The surface this nanobody covers is formed mostly by two helices, one near each end of the target chain, and mixes charged side chains with nonpolar patches. The target is a bacterial tRNA-specific adenosine deaminase.

Target sequence: MTHDKYWMNEALAEAGRGFALDEIPVGAVIVLGEECIARAHDMRETTGDPTAHAEMLALREGAKKIGDWRLADCDLYVTLEPCPMCAGAIILARIRRLVYGAPNHKSGAVQTHCRLLDIETFNHKVEVVSGVLADQSAELLKKFFAAKR

Starting nanobody: QVQLVESGGGLVQAGGSLRLSCAASGRTSSIGAMGWFRQAPGKEREIVGAIDFELDYIYYADSVRGRVTISRDYAQNTVYLQMNSLKPEDTAVYYCAALGTENNVFMFIEKFYDYWGQGTQVTVSS

Predicted starting complex, target first:
Amino acid sequence: MTHDKYWMNEALAEAGRGFALDEIPVGAVIVLGEECIARAHDMRETTGDPTAHAEMLALREGAKKIGDWRLADCDLYVTLEPCPMCAGAIILARIRRLVYGAPNHKSGAVQTHCRLLDIETFNHKVEVVSGVLADQSAELLKKFFAAKR
Amino acid sequence: QVQLVESGGGLVQAGGSLRLSCAASGRTSSIGAMGWFRQAPGKEREIVGAIDFELDYIYYADSVRGRVTISRDYAQNTVYLQMNSLKPEDTAVYYCAALGTENNVFMFIEKFYDYWGQGTQVTVSS
């Protein structure tokens, strides 16, 4: 199993935890070298916080763990393409590499609706890898929303 | 069909170790993943860890990470849960569960497990 597939499986486990709590099953992990320094899942229903996306919670936890708001050597793995808020947060956190799973047809801001990480005048460039375990991520979301109907 | 039988539970002092076994029988070639779950008194059942038979990927819940190891004996169709540094909060009934091939993506979600053992009691005294 590749390095990126391994860590995306860890993000999927977080998504599964969210599923069990009736949260939209999106999970994220932040990796520094070979170490996971943060893991989170979507918590909007639980906290009543509209910004409590998996990426946002993971970025905050990772920054606390490192003791620095700059996550410059860190890779972020997330099961669903980041929305505009999270794409912006990823840039601000100086994330080295974003690896994501399924496309976010509703609000994806990396490749689907716009390309926020590709703006050349920004002073930080995030490496992007998409589609890692995308089918698994999409199936989890599909099952969640089918149960709601 | 698939049948699962747990063994190895018992009473142990805090800081001690136990090894749980889950022997699978029947149509074991249809198993795609196996998980260990536990239910403490008054609490909902929760995942402890799971092993994906196709990818050799092993998941551990945060509450037990670093203290447990899941392993598999292919020849005997048995999956093990080695638990070390046990704490009183690890007291629970421990269940082995399995889900079929092609459903491995759901191995983190309890309700998709089709086959369950009877459970084995682990009690950790202070």

Numbering runs sequentially along each chain, with no antibody scheme. The binder's CDR2 loop lies against target residues from M1 to R17, while CDR3 reaches from L12 to F19 and across to the second helix, from Q136 to K143. Every structure and binding verdict here comes from computation, and none from experiment.

Round 1: what happens with Y to T at position 57? In CDR2, the binder's Y57 rests against target M1, Y6 and N9 and hydrogen-bonds to E10.

Result: The swap is predicted to impair binding severely, and no reliable pose emerges. Threonine keeps a hydroxyl but probably lacks the reach and broad face of the ring.

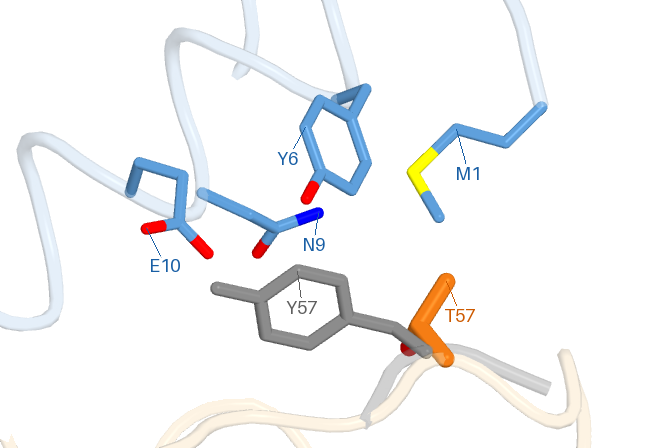
Y to T at position 57 near target M1, Y6, N9 and E10, with the old side chain gray, the new one orange and the target blue. These views use one predicted model apiece and draw its polar contacts as dashes; the text follows the consensus of the predictions, so the two can differ.

Round 2: how do F to W at position 108 and F to H at position 112 fare? In CDR3, F108 lies on target L12 and A13, and F112 on K143.

Result: The pair badly underperforms in silico and cannot be placed with confidence. Tryptophan may crowd the helix, or histidine may be too polar.

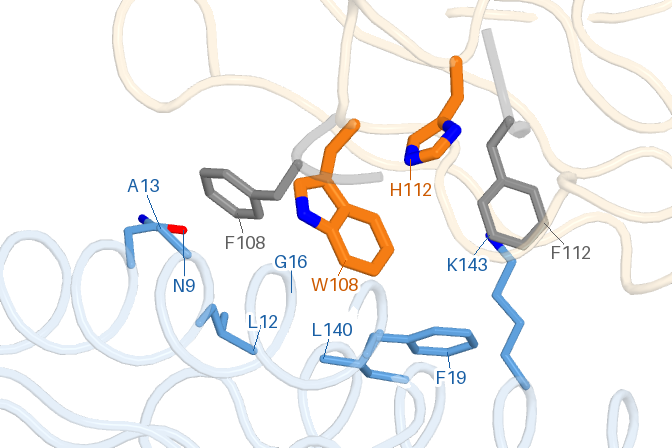
F to W at position 108 and F to H at position 112, near target L12, A13 and K143.

Round 3: what about Y to P at position 59? The binder's Y59 covers target A13 and hydrogen-bonds to R17.

Result: Predicted affinity decreases sharply, with no dependable pose. Proline removes the ring and a backbone NH, so it may disturb both the contact and the binder's local shape.

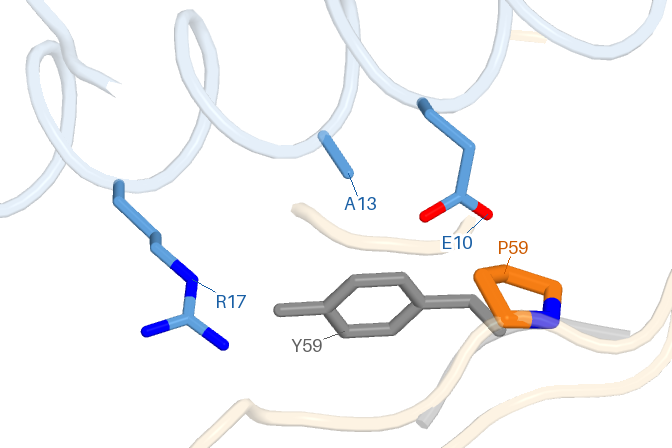
Y to P at position 59, near target E10, A13 and R17.

Round 4: what follows from Y to G at position 57, F to Y at position 106 and F to L at position 112? Y57 spans the target from M1 to E10, and both phenylalanines lean on K143.

Result: The modelled interface deteriorates drastically, leaving no trustworthy pose. Losing Y57 could be enough, given round 1, though the other swaps may contribute.

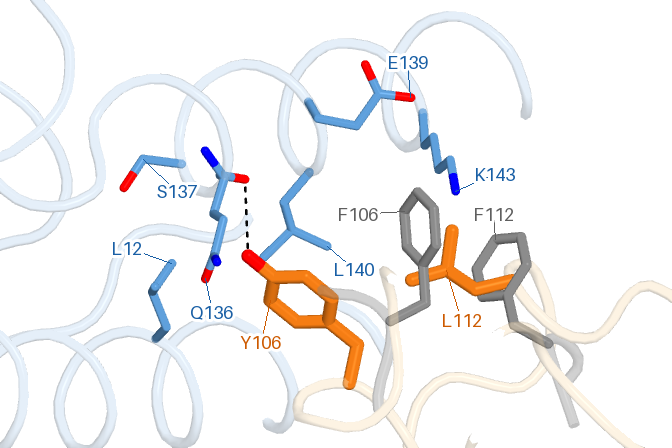
F to Y at position 106 and F to L at position 112, near target E139, L140 and K143.

Round 5: how does the binder respond to D to N at position 52, D to G at position 56 and F to V at position 108? Neither aspartate touches the target consistently, while F108 lies on L12 and A13.

Result: This variant outperforms the start in silico and becomes the best design so far, with all three swaps kept. V108 sits against target A13 and G16, G56 grazes M1, and N52 makes no lasting contact. Binder Y59 loses its hydrogen bond to R17. Valine may fit this stretch of small residues better, and shedding two negative charges may help near target E10, but the effects cannot be separated.

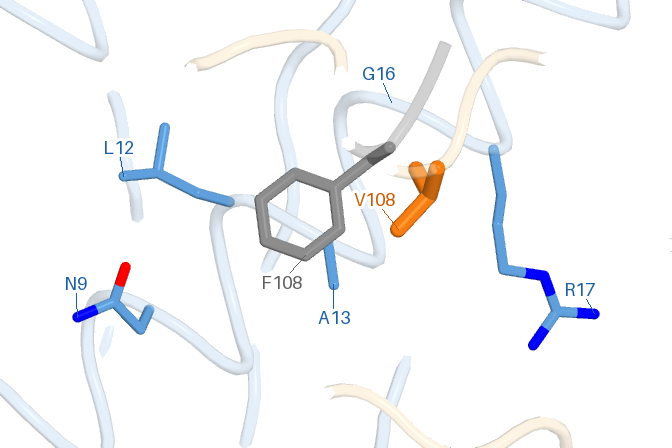
F to V at position 108, near target L12, A13 and G16.

Round 6: where do L to F at position 55 and Y to K at position 57 lead? L55 brushes target M1 and N9, while Y57 lies along Y6, N9 and E10 and hydrogen-bonds to E10.

Result: Together they are predicted to weaken binding greatly, and the pose is uncertain. Lysine could in principle pair with E10, but probably cannot replace the ring's packing. The added bulk at 55 is not tested alone.

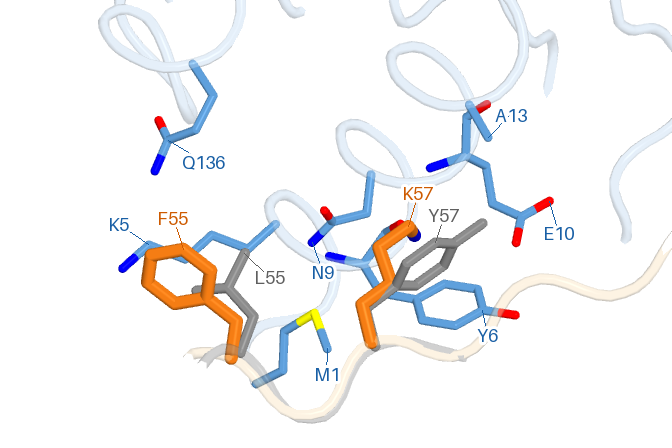
L to F at position 55 and Y to K at position 57, near target M1, Y6, N9 and E10.

Round 7: what of Y to E at position 57, Y to L at position 59 and F to L at position 106? Y57 bonds to target E10, Y59 covers A13, and F106 contacts L140 and K143.

Result: The modelled interface deteriorates severely, with no credible pose. Three rings disappear at once, and the new glutamate may repel E10.

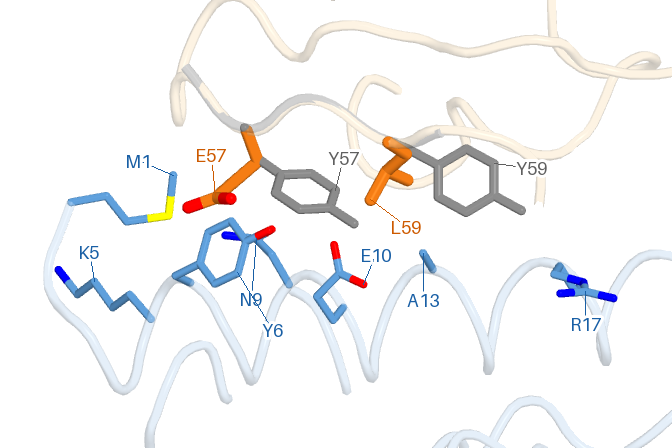
Y to E at position 57 and Y to L at position 59, near target Y6, E10 and A13.

Round 8: what does F to L at position 112 do alone? The binder's F112 now touches target F19 and K143.

Result: Predicted affinity decreases steeply, and the binder has no well-defined placement. Leucine is also hydrophobic, so the flat ring's size and shape probably matter beside F19.

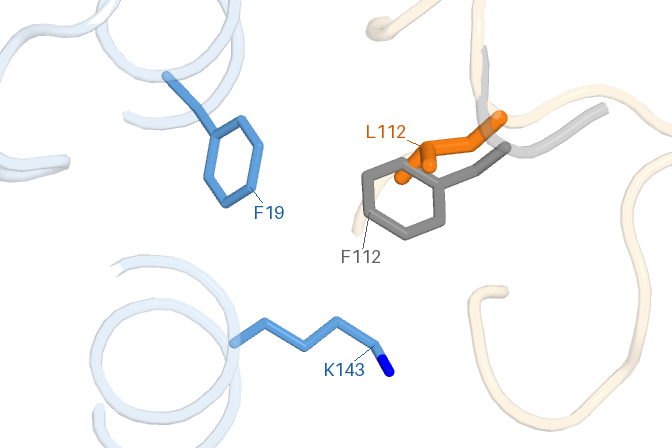
F to L at position 112, near target F19 and K143.

Round 9: how about K to L at position 111 with F to Y at position 112? K111 only skims target F19, and F112 rests on F19 and K143.

Result: The variant underperforms in silico by a wide margin and gives no reliable pose. The extra hydroxyl may fit poorly, or the lysine may support the loop; the contacts do not settle it.

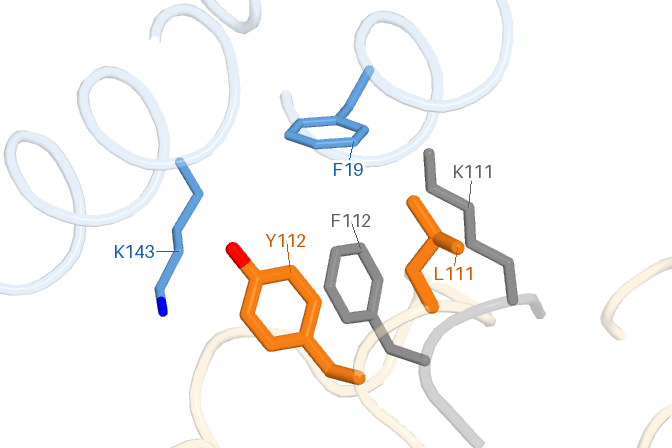
K to L at position 111 and F to Y at position 112, near target F19 and K143.

Round 10: what comes of V to A at position 108 and I to T at position 109? V108 covers target A13 and G16, and I109 covers G16 and F19.

Result: These swaps are predicted to impair binding heavily, and no convincing pose remains. Both reduce hydrophobic bulk, probably leaving the helix around G16 poorly covered.

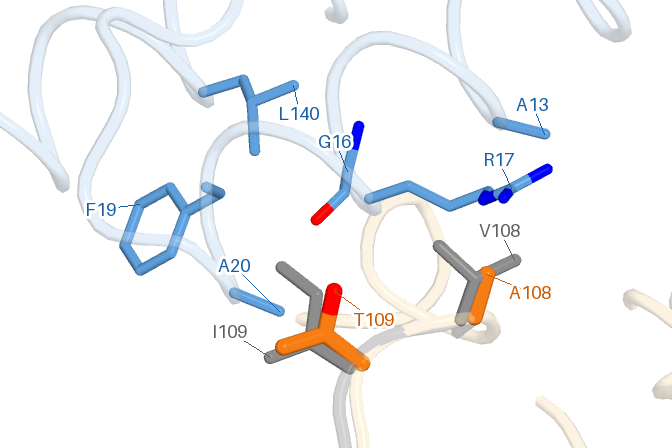
V to A at position 108 and I to T at position 109, near target A13, G16 and F19.

Round 11: how do L to I at position 55 and F to M at position 106 work out? L55 lightly touches target M1 and N9, and F106 sits on L140 and K143.

Result: The modelled interface improves, and both swaps enter the best design so far. Each new residue keeps its predecessor's contacts. Binder N103 gains a hydrogen bond to K143, while F112 leaves that lysine. Flexible methionine may let CDR3 settle differently, although the swap at 55 could share the credit.

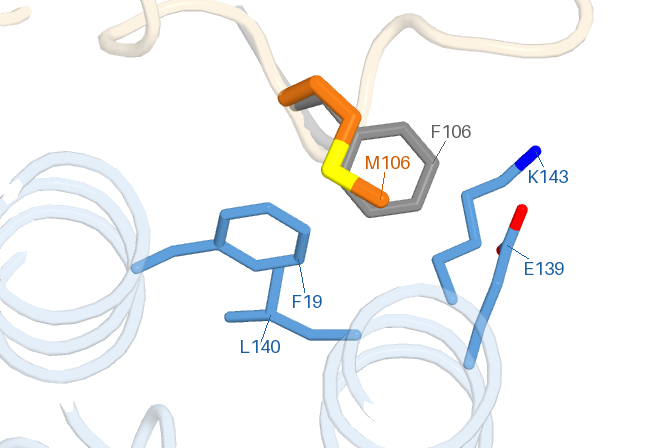
F to M at position 106, near target F19, L140 and K143.

Round 12: what happens with I to Q at position 55? The binder's I55 makes only glancing contact with target M1 and N9.

Result: This single swap is predicted to strengthen binding and is carried forward. Q55 hydrogen-bonds to N9. Its amide likely suits that polar neighbour, offering a partner that neither leucine nor isoleucine could.

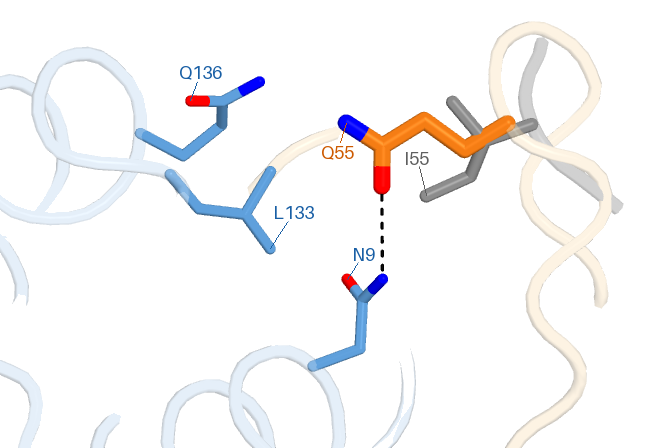
I to Q at position 55, near target N9, L133 and Q136.

Round 13: what about N to S at position 103 and V to R at position 105? N103 hydrogen-bonds to target K143, and V105 rests on Q136.

Result: Predicted affinity decreases dramatically, with no secure pose. Serine may be too short to reach K143, and arginine too bulky for valine's place, despite the acidic target residues nearby.

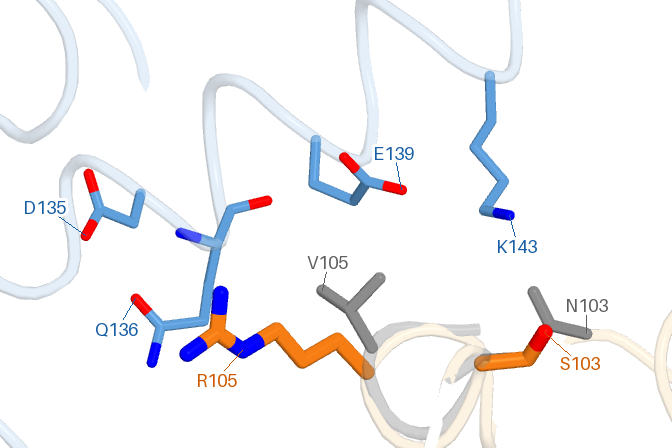
N to S at position 103 and V to R at position 105, near target Q136, E139 and K143.

Round 14: where do Y to A at position 57, Y to F at position 59 and N to D at position 103 take the design? Y57 contacts target M1, Y6, N9 and E10, Y59 covers A13, and N103 bonds to K143.

Result: The trio is predicted to weaken binding severely, and the pose cannot be trusted. Losing Y57 is again the likeliest cause, which leaves the two milder swaps hard to judge.

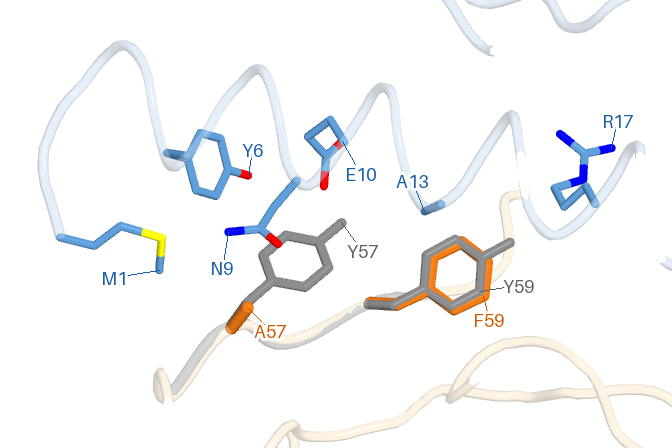
Y to A at position 57 and Y to F at position 59, near target Y6, E10 and A13.

Round 15: what follows from Y to E at position 57, E to D at position 102 and F to L at position 112? Y57 stretches from target M1 to its hydrogen bond with E10, E102 grazes K143, and F112 lies on F19.

Result: The variant underperforms in silico, and the binder shifts. E57 touches only M1, D102 has no consistent contact, and L112 meets K143. Binder Y59 leaves A13 for Y6 and N9 and hydrogen-bonds to E10, while the Q55 bond to N9 and the salt bridge from framework R65 to E10 are lost. Y59 appears to take over the role of Y57, suggesting that this patch favors tyrosine.

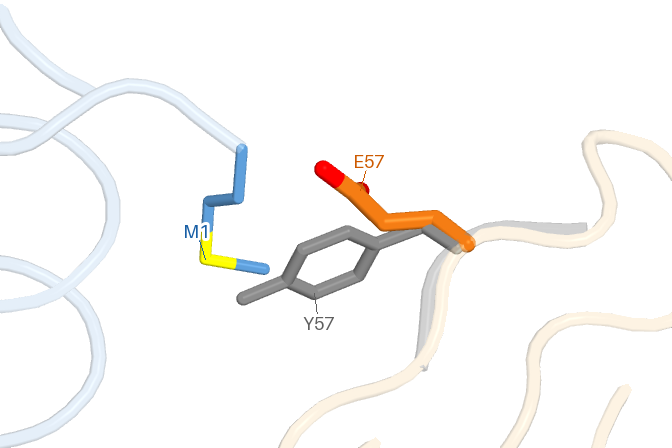
Y to E at position 57, near target M1.

The best design overall comes from round 12. It carries N52, Q55, G56, M106 and V108, has a confidently modelled interface, and far outperforms the start in silico.

Final sequence: QVQLVESGGGLVQAGGSLRLSCAASGRTSSIGAMGWFRQAPGKEREIVGAINFEQGYIYYADSVRGRVTISRDYAQNTVYLQMNSLKPEDTAVYYCAALGTENNVMMVIEKFYDYWGQGTQVTVSS

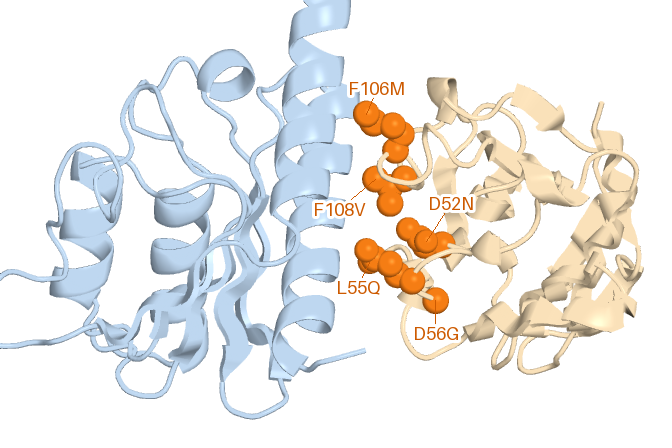
The final complex, with the target pale blue, the binder pale orange and the side chains that differ from the start as orange spheres.

So what does this target want? At the start of its first helix, the predictions favor tyrosine at binder position 57, covering Y6 and N9 and bonding to E10. Glutamine at 55 partners N9, R65 pairs with E10, and Y59 covers A13.

Farther along, they favor hydrophobic side chains of fitting size: V108 and I109 over target A13, G16 and F19, and F112 against F19. On the second helix, the preferred design sets V105 on Q136, M106 on L140 and K143 as well as neighbouring F19, and N103 in a hydrogen bond with K143.

The predictions argue most directly against threonine at 57, proline at 59 and leucine at 112, each tested alone, and every variant lacking Y57 or F112 fares worse in silico. Shrinking 108 and 109 together, or combining serine at 103 with arginine at 105, is also disfavored.